Mutational analysis of a minibinder against ABC-three component system middle component 7

The target was ABC-three component system middle component 7, from Eubacteriales.

Target sequence: MKIPSKVISYKESSFSKYSGMLQLLLQREYTPLSLYDELKEMFNGINDYLDALDGLYALRAIEFDEERGVLTYVKGNL

Starting minibinder: MSEEEEIEKRFLTRIGGYATIIKALDMDIDEAIDRLVSIARAEGVVDDDETSDEELREYIKEELEKYIAKQ

Backbone model:
């Protein structure tokens, strides 16, 4: 039996925020505001949310669609 | 598409996402500019030797204001 080999720095709390955001974005598209509204209890204000958004962008997991004004999940990068 | 073109496009869409948040949540635009300057440097959007922070801030401010005005 193998112990879960999660060797992650003290950023594990950010990981649960990423999971929540991606679970929603896999189901449908959201505006930046509507995604925040769905998950705002998870975040300590807008800066906490922006940090998570910036992290997902850095991972290339999401993009912003300028024509429709929505965030989208980018398949194949995670 | 070249890697450089992809990087530039991704940054421009990041600006659009920030503009949406600024307008919807009344975020301080100067705080958004500070974040976007850091992102631009970290992601290699500009040549650090040829683009000053002042030039980059003005570019970002203009792009943010365009998106905010369109919404």
């Amino acid at each position: 039996m193998k112990i879960p080999s999660k060797v992650i720095s003290y950023k594990e709390s950010s990981f649960s925020k990423y999971s929540g955001m991606l679970q929603l974005l896999l189901q449908r598209e959201y505006t930046p505001l509507s995604l925040y509204d769905e998950l705002k209890e998870m975040f300590n204000g807008i800066n906490d949310y922006l940090d998570a958004l910036d992290g997902l962008y850095a991972l290339r997991a999401i993009e912003f669609d300028e024509e429709r004004g929505v965030l989208t999940y980018v398949k194949g990068n995670l | 598409m070249s890697e450089e073109e992809e990087i530039e496009k991704r940054f421009l869409t990041r600006i659009g996402g920030y503009a949406t948040i600024i307008k919807a949540l009344d975020m301080d635009i100067d705080e958004a500019i500070d974040r976007l300057v850091s992102i631009a440097r970290a992601e290699g959007v500009v040549d650090d030797d040829e683009t000053s922070d002042e030039e980059l801030r003005e570019y970002i401010k203009e792009e943010l204001e365009k998106y905010i005005a369109k919404q």

All structures and binding effects described here came from computational prediction, and none from experiment.

Mutant 1 combined Glu6Arg and Gly17Asp in the binder's first helix. The starting design had no reliably modelled position on the target, so its residues had no known partners. The predicted effect on affinity was detrimental. The mutant could not be placed either, leaving no contacts to explain the loss.

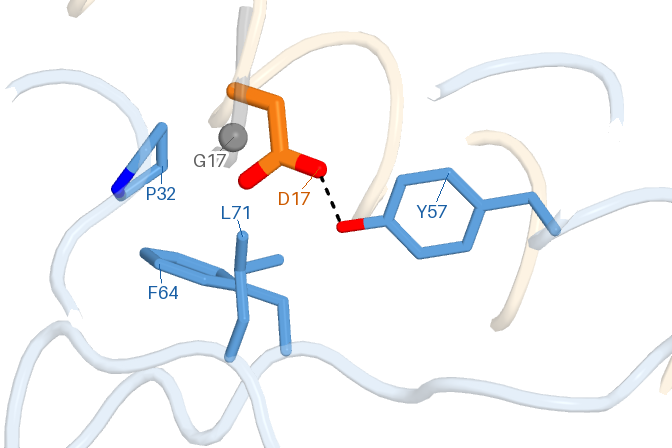
Gly17Asp near target Pro32, Tyr57, Phe64 and Leu71, with the old side chain gray, the new one orange and target residues blue. Dashes in these pictures mark polar contacts in a single prediction; some don't hold up in repeat predictions, and the text doesn't count them.

Mutant 2 made Tyr18Asn in the first helix and Ile39Leu in the second, again at sites without established contacts. At first pass, the pair seemed neutral for predicted binding. The docking stayed uncertain, and the starting design remained the running best.

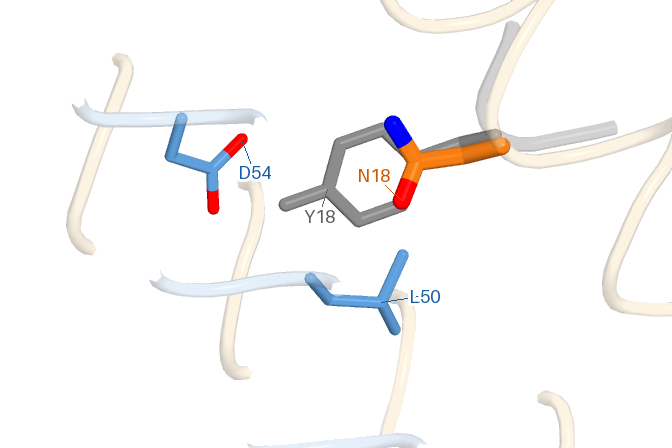
Tyr18Asn near target Leu50 and Asp54.

Mutant 3 replaced two hydrophobic residues of the first helix through Ile21Val and Leu25Glu. The model suggested that this hurt binding. No dependable complex emerged, although shrinking one side chain and charging another may have removed useful nonpolar surface.

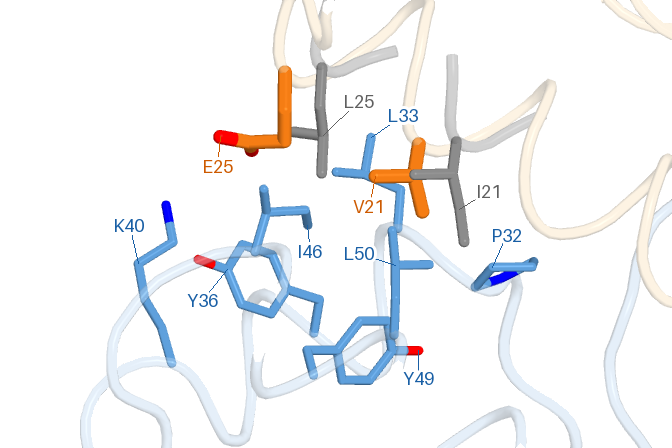
Ile21Val and Leu25Glu near target Pro32, Leu33, Tyr36 and Ile46.

Mutant 4 removed a hydroxyl from the first helix with Tyr18Phe and reversed a charge in the second with Glu31Lys. The expected effect on affinity was unfavorable. With neither design securely docked, the cause was unclear.

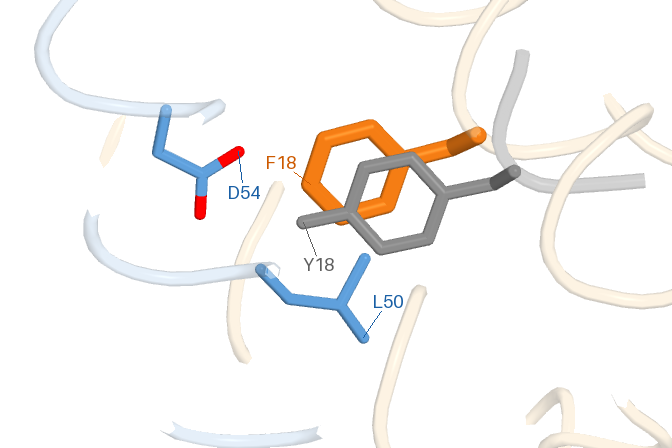
Tyr18Phe near target Leu50 and Asp54.

Mutant 5 took two positive charges from the first helix through Arg10Glu and Arg14Thr. On a first reading, it seemed to weaken predicted binding. Its placement was unresolved, but a more acidic binder might suit this acid-rich target poorly.

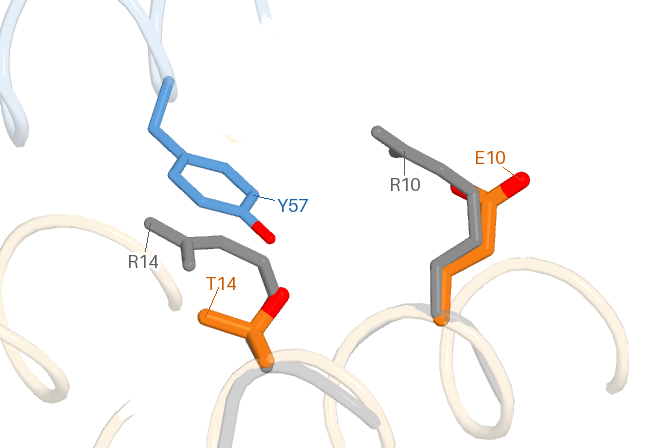
Arg10Glu and Arg14Thr near target Tyr57, with the old binder laid onto the new pose.

Mutant 6 paired Leu25Met in the first helix with Arg35Pro in the second. The prediction indicated poorer binding. There were still no trustworthy contacts, though proline, which cannot donate a backbone hydrogen bond, may have disturbed the second helix.

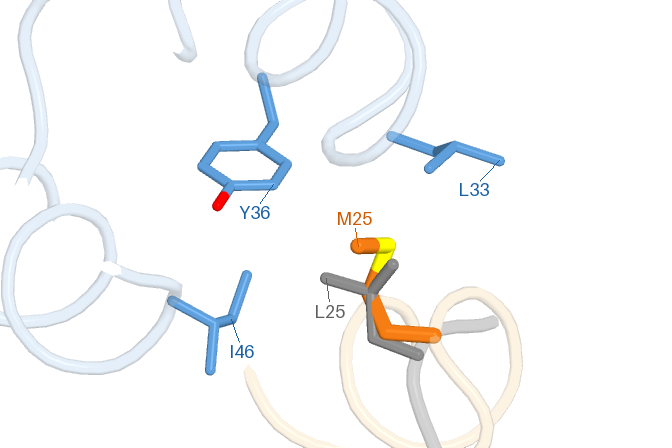
Leu25Met near target Leu33, Tyr36 and Ile46.

Mutant 7 exchanged charged residues for amides through Arg10Gln and Glu31Asn, one in each of the first two helices. No appreciable effect on affinity was expected. Contacts could nevertheless be assigned: Gln10 grazed target Arg60 and Glu63, and Asn31 formed a hydrogen bond with target Asn47. These were not enough to displace the starting design.

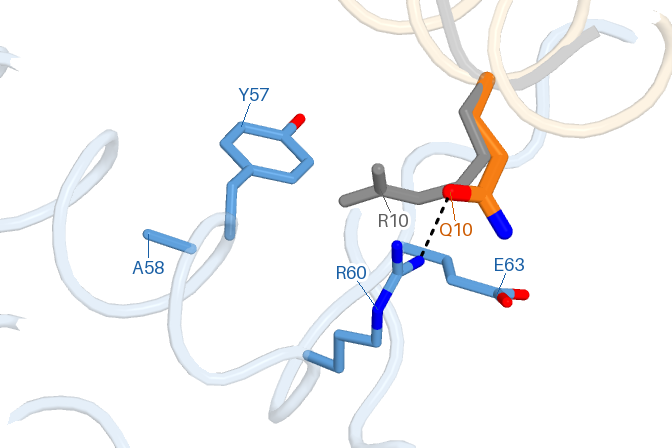
Arg10Gln near target Tyr57, Ala58, Arg60 and Glu63.

Mutant 8 introduced Thr13Gly in the first helix and Met27Leu in the following loop, where neither original residue had a known partner. At first pass, these seemed to help predicted binding. The backbone of Gly13 formed a hydrogen bond with target Glu66, and Leu27 rested against target Ile46. Removing a side chain may have allowed a closer approach while leucine supplied a compact hydrophobic contact, but their contributions could not be separated. Mutant 8 became the running best.

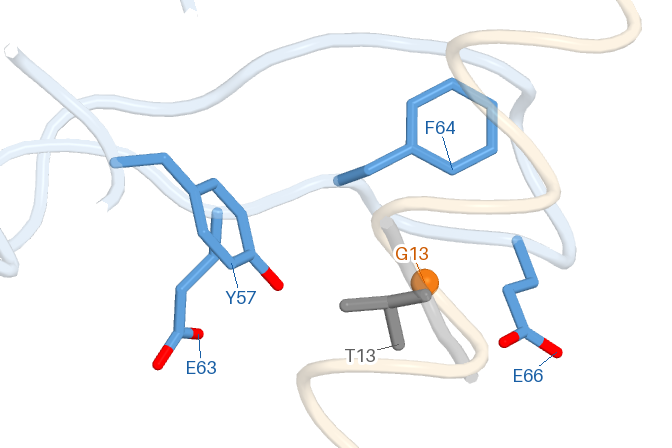
Thr13Gly near target Tyr57, Glu63, Phe64 and Glu66.

Mutant 9 added Glu3Arg and Arg35Ala to that design. Glu3, near the amino terminus, had no persistent contact, whereas Arg35 lay against target Leu50 and formed salt bridges with target Asp51 and Asp54. The model suggested much weaker binding. The complex was no longer well defined, probably because alanine could neither pair with the aspartates nor cover the leucine.

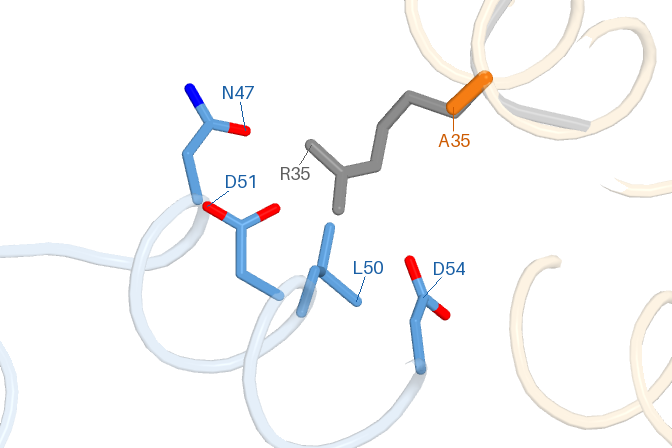
Arg35Ala near target Leu50, Asp51 and Asp54, with the mutant laid onto the earlier design's pose.

Mutant 10 combined Gly13Val with Arg35Ala, altering both the residue whose backbone bonded to target Glu66 and the salt-bridging arginine. The predicted effect on affinity was strongly detrimental. The docking again became unreliable. Two large losses sharing Arg35Ala implicated the arginine, although a branched valine might also have obstructed the approach to Glu66.

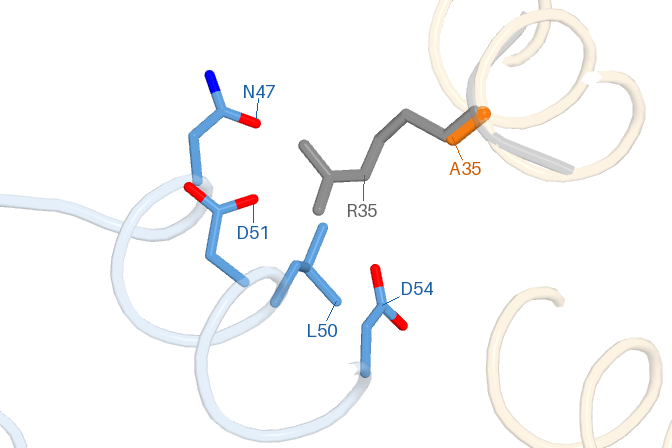
Arg35Ala near target Asn47, Leu50, Asp51 and Asp54, with the mutant overlaid on the earlier design's pose.

Mutant 11 carried Lys9Arg and Ile21Gly in the first helix. Lys9 had no regular partner, while Ile21 nestled against target Pro32, Ile46 and Tyr49. On a first reading, the pair seemed to hurt predicted binding. No clear binding mode remained. Glycine was the likelier cause, since it would leave a hydrophobic gap and loosen the helix.

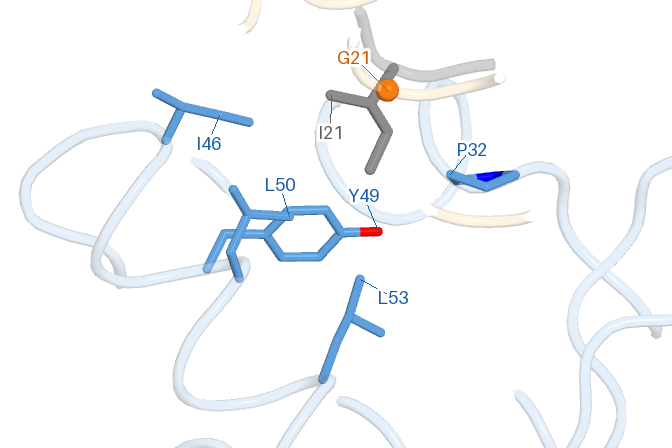
Ile21Gly near target Pro32, Ile46 and Tyr49.

Mutant 12 made Arg10Gly and Arg14Val. Arg10 formed a salt bridge with target Glu63, though close to the like charge of target Arg60, and Arg14 leaned on target Tyr57. The prediction indicated a large loss of binding. The mutant could not be positioned with confidence. Losing the salt bridge and placing two poor helix formers a turn apart may both have contributed.

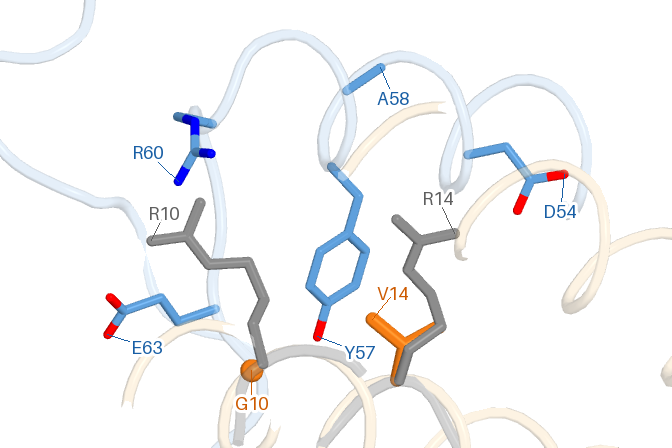
Arg10Gly and Arg14Val near target Tyr57, Arg60 and Glu63.

Mutant 13 combined Glu6Asp, at a site with no lasting contact, and Ala24Ile, where the alanine sat against target Leu33. The expected effect on affinity was severely unfavorable. The interface lost its definition, plausibly because isoleucine was too bulky for a space that fitted a methyl group, although aspartate could also have weakened the helix.

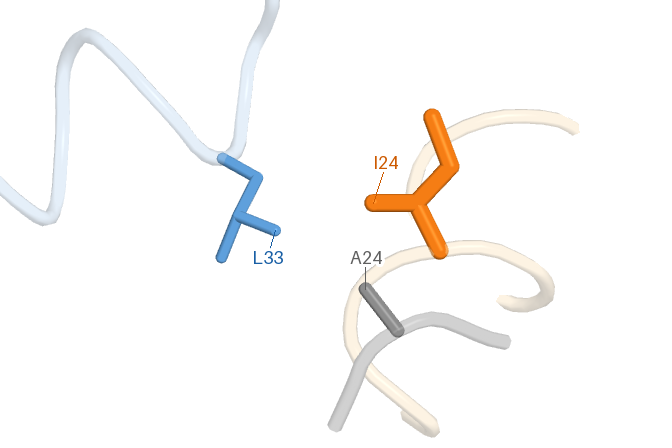
Ala24Ile near target Leu33.

Mutant 14 brought together Glu6Arg and Ile39Leu. Glu6 lay outside the interface, and Ile39 only brushed target Asp54. At first pass, predicted binding seemed essentially unchanged. Arg6 found no stable partner, while Leu39 pressed more fully against Asp54, a nonpolar contact with a charged residue that presumably offered little. Mutant 8 remained the running best.

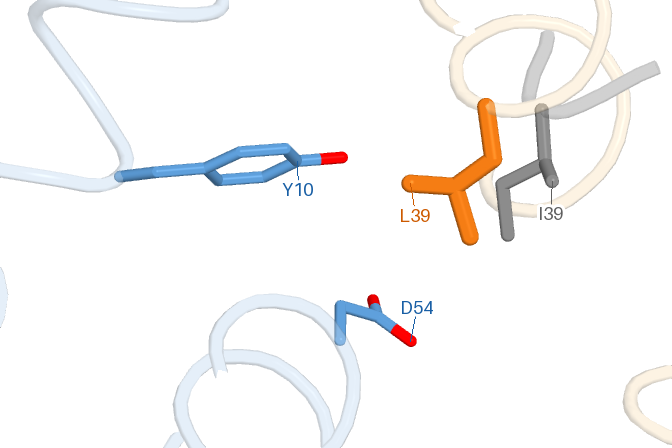
Ile39Leu near target Tyr10 and Asp54.

Mutant 15 introduced Leu25Phe and Glu43Ile. Leu25 contacted target Leu33, Tyr36 and Ile46, while Glu43, in the second helix, scarcely reached target Ala58. The model suggested much stronger binding. Phe25 kept the leucine's partners and added target Pro32 and Tyr49, and Ile43 settled against Ala58. The ring probably filled its hydrophobic patch more completely, and isoleucine probably suited an alanine neighbor better than a carboxylate did, though neither mutation was tested alone.

Elsewhere, binder Thr20 reached target Phe64, and binder Ile21 and Leu27 met target Leu50. The binder lost contacts from Tyr18 to Leu50 and from Ile21 to Ile46, along with the hydrogen bond from Gly13 to Glu66, which thus appeared dispensable. Mutant 15 became the running best.

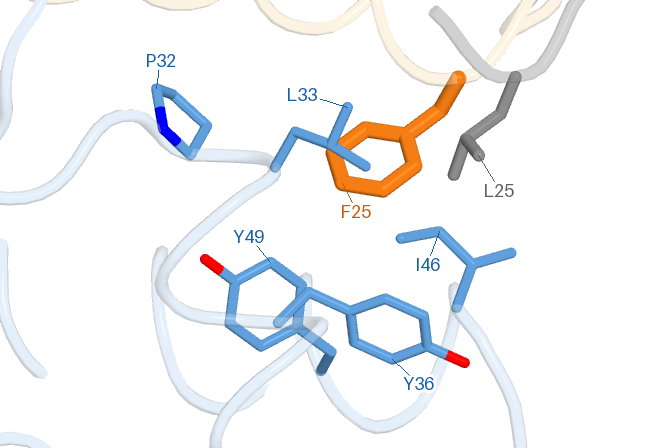
Leu25Phe near target Pro32, Leu33, Tyr36, Ile46 and Tyr49.

Mutant 16 applied Glu6Arg and Ile21Leu to this design. Glu6 still had no consistent partner, and Ile21 touched target Pro32 and Leu50. The predicted effect on affinity was markedly detrimental. Arg6 stayed clear of the target, Leu21 retained only Pro32, and binder Leu27 shifted from target Leu50 to Ile46. Since Glu6Arg had appeared harmless in mutant 14, the likely cause was leucine's different branching, which left Leu50 less well covered.

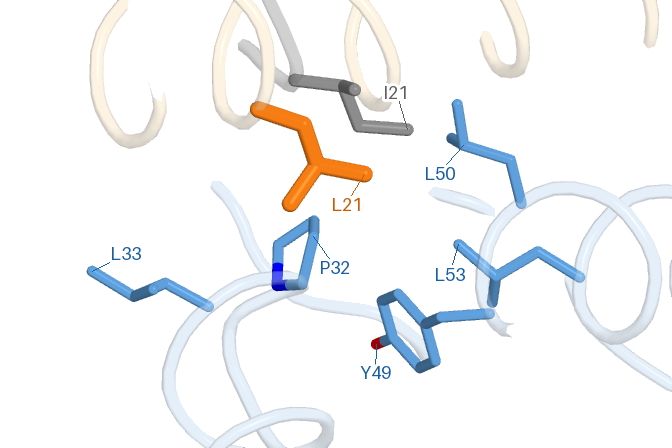
Ile21Leu near target Pro32, Tyr49 and Leu50.

Mutant 17 replaced two aromatic residues of the first helix through Phe11Met and Phe25Met. Phe11 made glancing contact with target Tyr57, whereas Phe25 engaged target Pro32, Leu33, Tyr36, Ile46 and Tyr49. On a first reading, predicted binding seemed greatly weakened. No credible docking survived. Flexible methionine probably could not replace the broad ring at position 25, although losing Phe11 may also have affected the binder's fold.

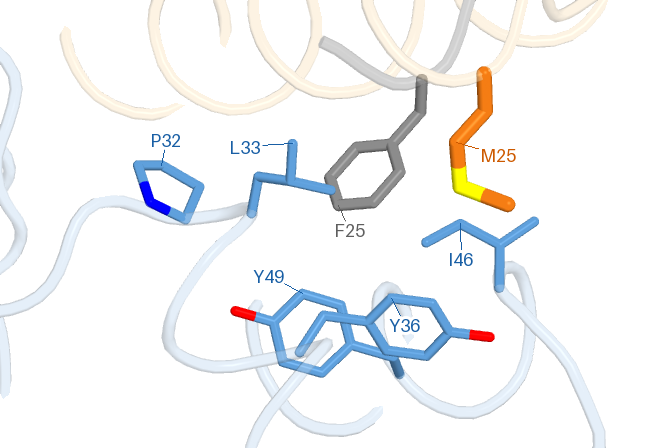
Phe25Met near target Pro32, Leu33, Tyr36, Ile46 and Tyr49.

Mutant 18 made Arg14Thr and Gly16Ala in the first helix. Arg14 formed a salt bridge with target Asp54 and lay against target Tyr57, while Gly16 just skimmed target Phe64 and Glu66. The prediction indicated a large gain in binding. Thr14 gave up the salt bridge but kept Tyr57, and Ala16 fitted against Phe64 and Glu66. New packing joined binder Ile7, Arg35 and Ala42 to target Arg60, Asp54 and Ala58, respectively. Binder Arg10 left target Arg60, relieving a like-charge encounter, and binder Thr20 left target Phe64.

Alanine may have both stiffened the helix and filled a small gap. Its share of the credit was uncertain, however, as was that of Arg14Thr, which had also featured in the unfavorable mutant 5. Both mutations were kept.

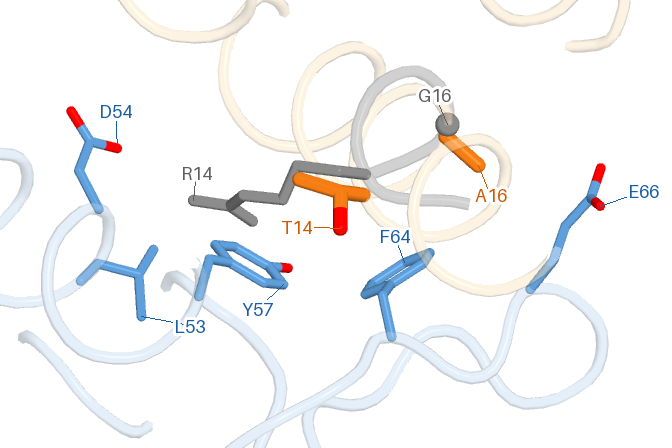
Arg14Thr and Gly16Ala near target Asp54, Tyr57, Phe64 and Glu66.

Mutant 18 was the best design overall, with a confidently modelled interface and far better predicted binding than the start. It carried Thr13Gly, Arg14Thr, Gly16Ala, Leu25Phe, Met27Leu and Glu43Ile.

Final sequence: MSEEEEIEKRFLGTIAGYATIIKAFDLDIDEAIDRLVSIARAIGVVDDDETSDEELREYIKEELEKYIAKQ

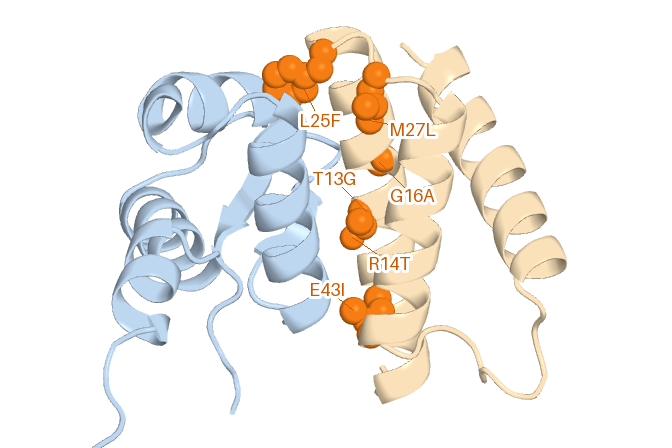
The final complex, with the target pale blue, the binder pale orange and side chains that differ from the start shown as orange spheres.

Taken together, the predictions favored closely fitted hydrophobic side chains flanked by complementary charges. The target patch of Pro32, Leu33, Tyr36, Ile46, Tyr49 and Leu50 was best served by an aromatic ring at binder position 25, isoleucine at 21 and leucine at 27. Small residues at binder positions 14 and 16 suited target Tyr57 and Phe64, respectively, while binder Ala42 and Ile43 covered target Ala58. The target's acidic residues were met by binder Arg35 at Asp51 and Asp54, the hydrogen-bonding Tyr18 at Asp54, Arg10 at Glu63 and Lys70 at Glu66.

Because mutations came in pairs, individual preferences remained inferences. With that caveat, the predictions argued against removing the binder's Arg35, shrinking or reshaping Ile21, placing methionine or glutamate at position 25, enlarging Ala24, or stripping both arginines from positions 10 and 14.